# A minibinder against a Methanobrevibacter MogA/MoaB protein

A proline at the start of a helix, flanked by a serine and an asparagine, marks the binding site on this MogA/MoaB family molybdenum cofactor biosynthesis protein from Methanobrevibacter.

Target sequence: MGSKTTKEHQNESSENITCGIITLSDSRDINEDLSGDYIEKEIEKRYVLKSRKIIKDEKTYLIDTIEDMIAENIDVILTNGGTGLSARDITVESVEELFDKKIDGFGEIFRNQSYIEIGSGALLSRATAGVYKKCCIFSMPGSPNAVKTAINIIIDELPHIVHHAQK

Starting minibinder, 67 residues: SAARRQKIYETAKEIYEEYEEQLAEEGEVSPEEFAALVKRLSDAGYETDPDFTVADLAGLIEILENQ

Predicted starting complex, target first:
Amino acid sequence: MGSKTTKEHQNESSENITCGIITLSDSRDINEDLSGDYIEKEIEKRYVLKSRKIIKDEKTYLIDTIEDMIAENIDVILTNGGTGLSARDITVESVEELFDKKIDGFGEIFRNQSYIEIGSGALLSRATAGVYKKCCIFSMPGSPNAVKTAINIIIDELPHIVHHAQK
Amino acid sequence: SAARRQKIYETAKEIYEEYEEQLAEEGEVSPEEFAALVKRLSDAGYETDPDFTVADLAGLIEILENQ
Repeated sequence: MGSKTTKEHQNESSENITCGIITLSDSRDINEDLSGDYIEKEIEKRYVLKSRKIIKDEKTYLIDTIEDMIAENIDVILTNGGTGLSARDITVESVEELFDKKIDGFGEIFRNQSYIEIGSGALLSRATAGVYKKCCIFSMPGSPNAVKTAINIIIDELPHIVHHAQK
Repeated sequence: SAARRQKIYETAKEIYEEYEEQLAEEGEVSPEEFAALVKRLSDAGYETDPDFTVADLAGLIEILENQ
């Protein structure tokens, strides 16, 4: 009875985390979304994937998809793509408008790791995270290396982050 | 499709091997030489951005191996 604190807490957190994946791309579909496939495979090793969508780089589609996933009681949303500097890149600005609280550490760690891996090219490594309606949203670039780097940063921490976001 | 993913995978591995051979023989691979190598990914059905790096190539190979 008294020994339930740490072990069962960790197990319950890991087993109960539900996730959604959003790929923002004007060109990719499910057969061409290798970065999204990677995120799905890594999430499914430890957590529950409830929804995965590929949408065009449009703010309204992104917001509507986020709201739909929150209505499904998804704890974590992982978005990839739409983070560049072109007029079509709307992800970072769109999600940051939603956040109740920004998780500044994600973008900072992401760019630090990216700098180690690719040098000053990391100036273009736009990534952000935050809490919206108790859902944790992590947004990253869509390239193969970017999604690997982001997943390596967050995958073990998701239960802890979700726990704090849902207080 | 499975066939498209296999073609991209095989192409990416060939490019990576050629990249490593050029690096070993010449001490470096220029941005222009790398761009010419990765153009074959576009021909195989995987679009690359101008900012596509050797780290992205390695990452793509790893992603496809875990399929």

All structures here are predictions, and every outcome is computed from them rather than measured.

In the starting design, binder helix 3 lies across that proline, Pro144, and also meets target Leu34, Tyr38, Lys41, Ser143, Asn145 and Lys148. Binder helix 1 adds salt bridges to target Glu32 and Asp37. Each mutant is made from, and compared with, the best design so far, called the reference.

## Helix 3 and the loop before it

Asp56Arg is inferior to the starting design by the score. Binder Asp56 rests against target Pro144 and hydrogen bonds to Ser143 and the backbone of Asn145. A carboxylate suits the exposed backbone amides at the start of a helix, whereas arginine is long, positive and unable to accept those bonds. This may be why the mutant cannot be placed reliably on the target.

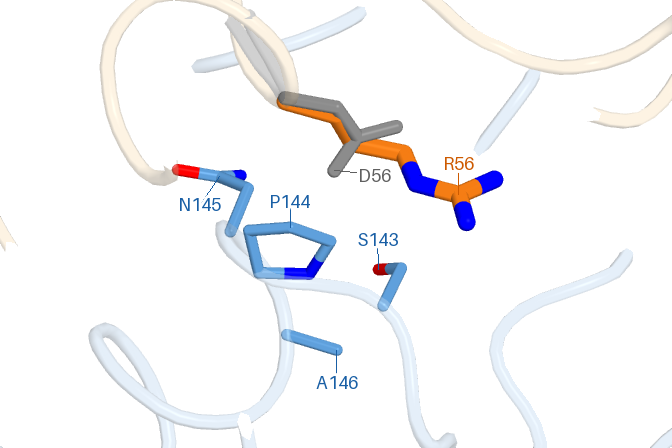
Asp56Arg laid onto the earlier design's pose, with the old side chain in gray, the new one in orange and target Ser143, Pro144, Asn145 and Ala146 in blue. Dashes in these pictures mark polar contacts in a single prediction; the text counts only contacts that most of the models share.

Ala55Leu is far superior by the score and becomes the reference. On binder helix 3, alanine meets only target Asn145, while leucine also reaches Glu117. The extra buried surface probably outweighs two losses elsewhere: the packing of binder Glu62 against target Lys148, and of binder Ile63 against target Leu34.

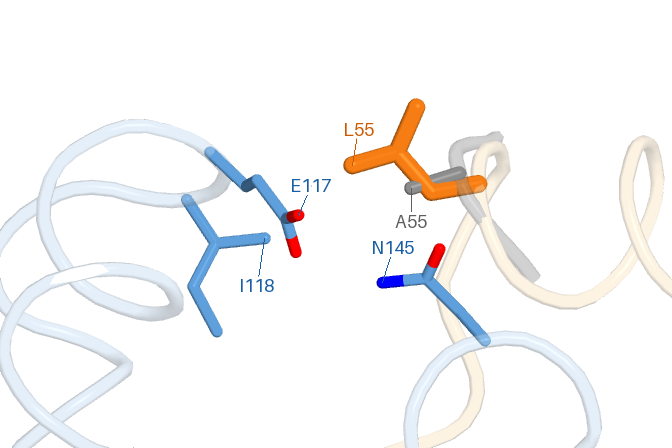
Ala55Leu beside target Glu117, Ile118 and Asn145.

By the score, Leu55His/Asp56Leu is far inferior. It puts a polar ring where leucine meets target Glu117 and Asn145, and a hydrocarbon where aspartate makes its hydrogen bonds. No dependable binding mode emerges, and either mutation could be responsible.

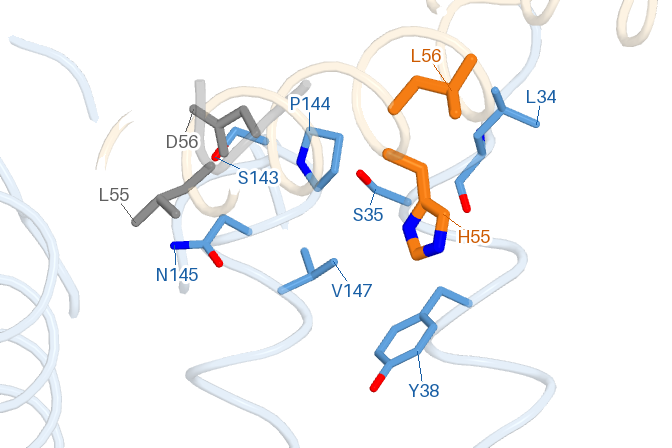
Leu55His/Asp56Leu laid onto the earlier pose, with target residues including Leu34, Tyr38, Ser143, Pro144 and Asn145.

Phe52Tyr/Asp56Ser/Leu64Phe also scores as far inferior, and its placement is uncertain. In the reference, binder loop residue Phe52 only grazes target Pro144, and binder Leu64 lies against target Leu34. Serine may be a poor substitute for the longer, charged Asp56, but its effect cannot be separated from the two aromatic changes.

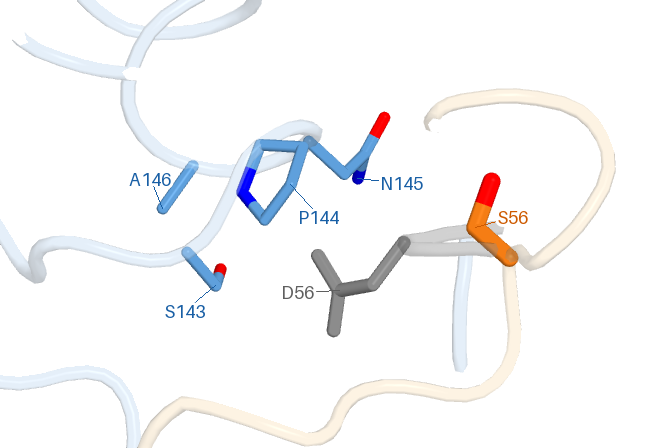
Asp56Ser laid onto the earlier pose, near target Ser143, Pro144, Asn145 and Ala146.

The score puts Glu47Asn/Leu55His/Glu62Thr far below the reference. Besides the leucine, it replaces binder Glu47, which hydrogen bonds from the loop to target Ser27, and binder Glu62, which forms a salt bridge with target Lys148. The modelled complex is too uncertain to show which change matters most.

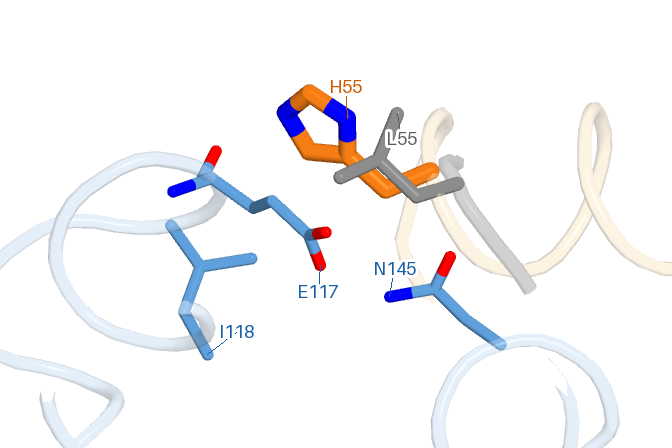
Leu55His with target Glu117, Ile118 and Asn145.

## Helix 1 and the patch around target Leu34 and Pro144

Arg4His is inferior by the score. In the reference, Arg4 on binder helix 1 hydrogen bonds to the backbone of target Ile30 and lies along Glu32. Histidine only brushes target Asn31 and Glu32, which suggests it is too short to engage this loop.

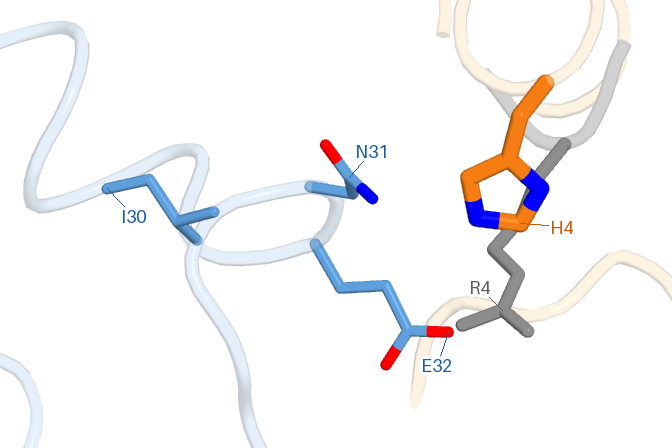
Arg4His next to target Ile30, Asn31 and Glu32.

Asp56Phe/Ile63Ser comes out far inferior, with no trustworthy position on the target. Phenylalanine cannot reproduce the aspartate's hydrogen bonds, and serine lacks the nonpolar bulk that binder Ile63 sets against target Tyr38 and Pro144. Both mismatches plausibly contribute.

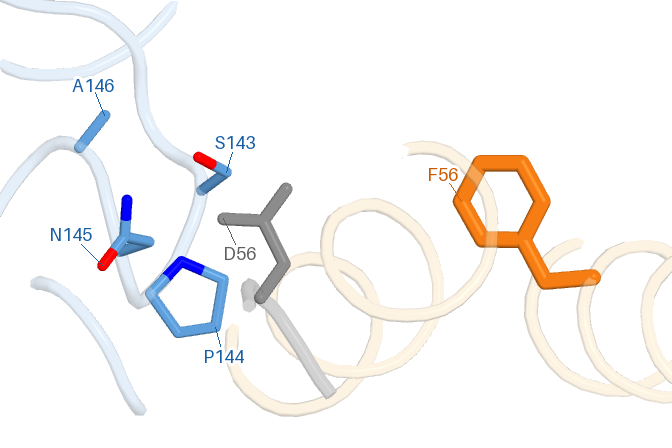
Asp56Phe laid onto the earlier pose, with target Ser143, Pro144, Asn145 and Ala146.

Ile63Trp, on its own, is far inferior by the score. Isoleucine fits against target Tyr38 and Pro144, and the much larger indole probably lacks room there. The mutant's orientation is unresolved, so crowding remains an inference.

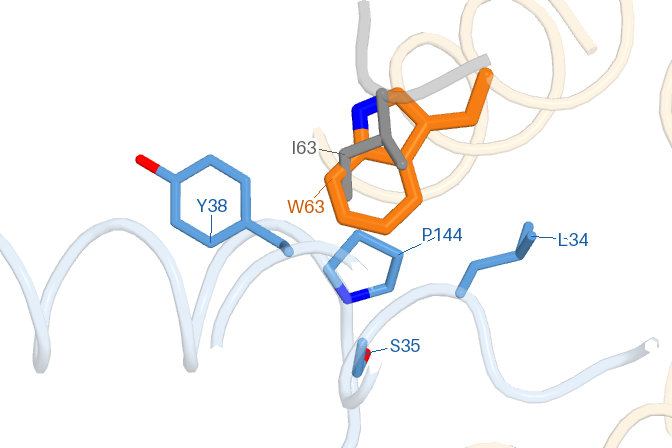
Ile63Trp among target Leu34, Ser35, Tyr38 and Pro144.

Leu60Tyr is likewise far inferior, and yields no credible complex. Binder Leu60, a helical turn from Ile63, touches both Leu34 and Pro144 of the target. Tyrosine brings a rigid ring and a hydroxyl to this nonpolar spot, and its size or its polarity may be the obstacle.

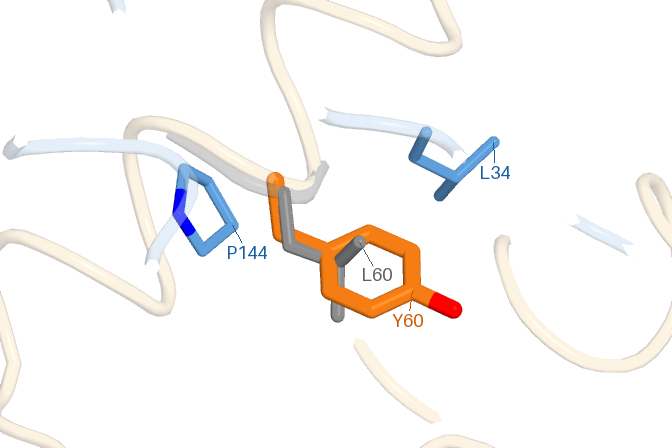
Leu60Tyr with target Leu34 and Pro144.

Arg5Lys/Gly59Ala is superior by the score, and both mutations join Leu55 in the reference. Binder Lys5 keeps the arginine's contact with target Leu34 and its salt bridge to Asp37, but gives up those with Glu32. On helix 3, Gly59 hardly reaches target Pro144 and Lys148, whereas alanine settles against Pro144 and Asn145. A methyl group that fills a gap and favors a helix is an appealing explanation, though neither mutation is tested alone.

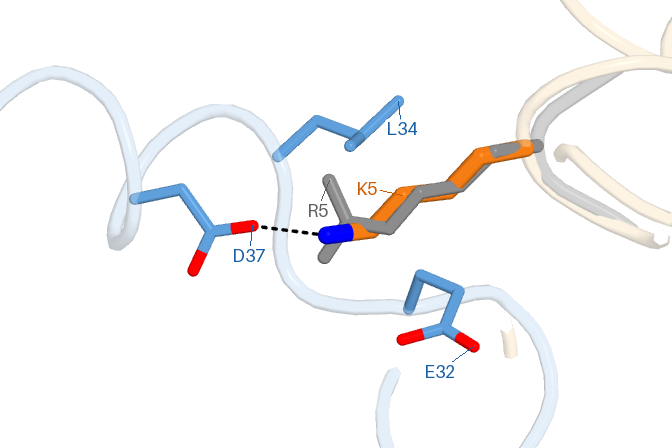
Arg5Lys near target Glu32, Leu34 and Asp37.

Against this new reference, Ser1Tyr/Ala59Asp/Gln67Asn is far inferior by the score, and its docking is unreliable. The binder's end residues make little contact beforehand: Ser1 has no steady partner, and Gln67 skims target Leu34, Asp37 and Lys41. Forcing a charge against target Pro144 in place of the Ala59 methyl is therefore the likeliest cause, although it is not isolated.

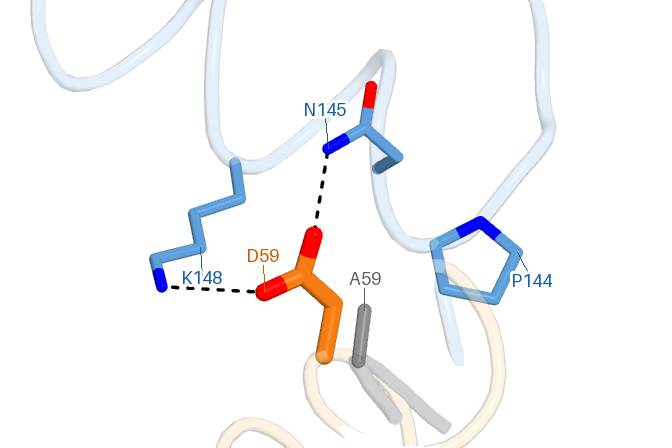
Ala59Asp beside target Pro144, Asn145 and Lys148.

## The rim of the interface and beyond

Leu55Phe scores as inferior. The ring keeps leucine's contacts with target Glu117 and Asn145 and adds Ile118, so lost contacts do not explain the result. Leucine's smaller, more adaptable shape may simply fit better.

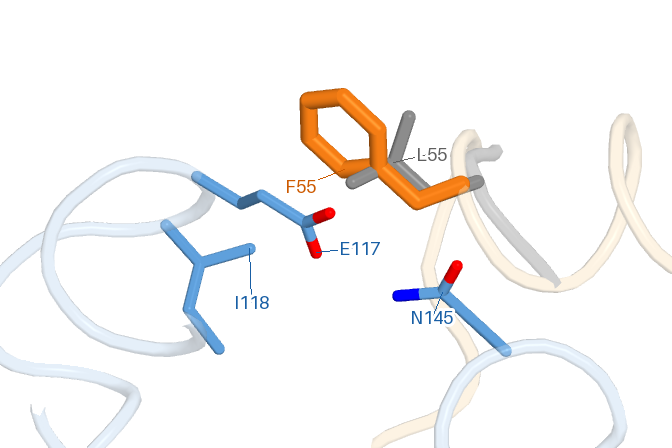
Leu55Phe with target Glu117, Ile118 and Asn145.

Asp51Met/Phe52Tyr is about level with the reference by the score and is not carried forward. In the binder loop, Met51 turns a glancing contact with target Leu124 into real packing, and Tyr52 does the same at Pro144 while adding Ser143. Binder Ile8 and Ile63 also gain contacts with target Glu32 and Leu34, respectively. A broader interface does not, in this case, improve predicted binding.

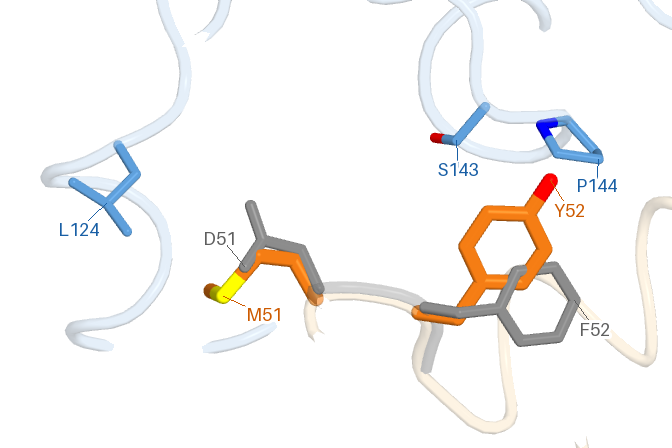
Asp51Met/Phe52Tyr near target Leu124, Ser143 and Pro144.

Glu14Ala/Glu21Arg/Leu57Val is superior by the score, and all three mutations pass into the reference. Positions 14 and 21 lie on binder helix 1 and position 57 on helix 3, and none has a steady target contact before or after. Elsewhere, binder Phe52 now rests on target Pro144. The benefit is presumably indirect, perhaps through internal packing or a less negative binder facing an acidic site, but the contacts do not settle it.

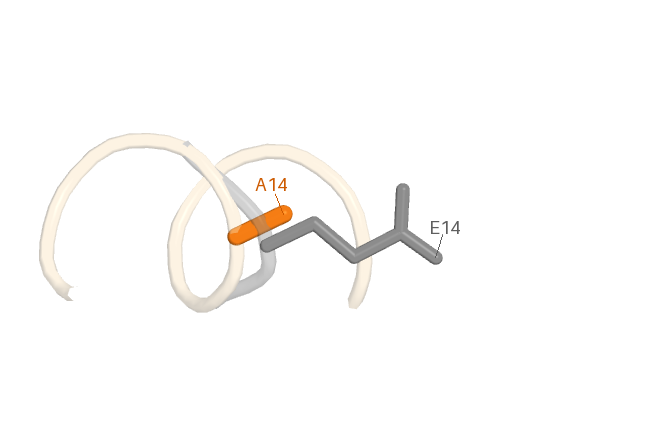
Glu14Ala, with no target residue close enough to be drawn.

Glu47Lys leaves the score essentially unchanged, so the reference keeps glutamate. The hydrogen bond from this binder loop to target Ser27 dwindles to a faint touch. That bond appears to matter little, or else the change in charge offsets its loss.

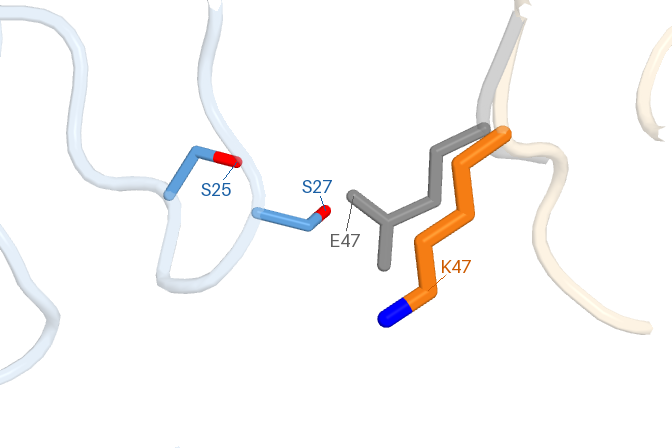
Glu47Lys next to target Ser25 and Ser27.

Arg4Lys/Leu55Phe/Leu64Met is far inferior by the score. Binder Arg4 now forms a salt bridge with target Asp29 and lies along Glu32; lysine keeps the Glu32 packing but moves the bridge there too. Binder Phe55 again adds target Ile118, and Met64 stays on target Leu34 as leucine does. Leu55Phe is unfavorable alone and probably contributes, but these modest contact changes do not account for so large a drop.

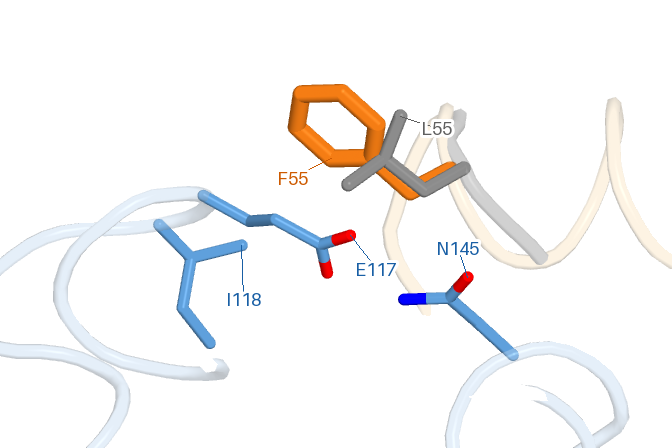
Leu55Phe from the triple mutant, beside target Glu117, Ile118 and Asn145.

## The whole interface

The best design overall is Arg5Lys/Glu14Ala/Glu21Arg/Ala55Leu/Leu57Val/Gly59Ala. It is far superior to the starting design by the score, and its interface is predicted with confidence.

Final sequence: SAARKQKIYETAKAIYEEYERQLAEEGEVSPEEFAALVKRLSDAGYETDPDFTVLDVAALIEILENQ

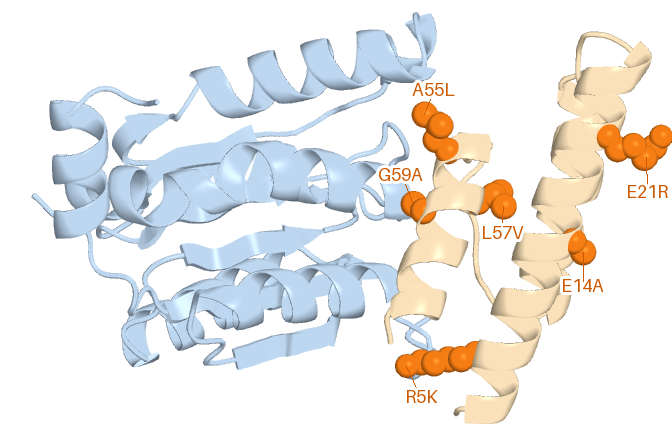
The whole final complex, with the target in pale blue, the binder in pale orange and side chains that differ from the start as orange spheres.

The predictions favor a binder helix that surrounds target Pro144 with modestly sized aliphatic side chains: alanine at 59, leucine at 60 and isoleucine at 63, with Leu64 extending the patch over target Leu34. Beside these, they favor aspartate at 56, hydrogen bonding to target Ser143 and the Asn145 backbone. Every mutant that replaces it is inferior, although only arginine is tested alone. At binder position 55, facing target Glu117 and Asn145, leucine is preferred to both alanine and phenylalanine.

Around this core, the favored design pairs opposite charges: binder Arg4 with target Asp29, binder Lys5 with target Asp37, and binder Glu62 with target Lys148. The binder loop at 47, 51 and 52 appears more tolerant of change.

The predictions argue against large aromatics at binder positions 60 and 63, arginine at 56 and histidine at 4. Histidine at 55 and aspartate at 59 are also best avoided, though that evidence comes only from combined mutations. For this target, modelled binding seems to depend more on a close fit around the proline than on added contact at the rim.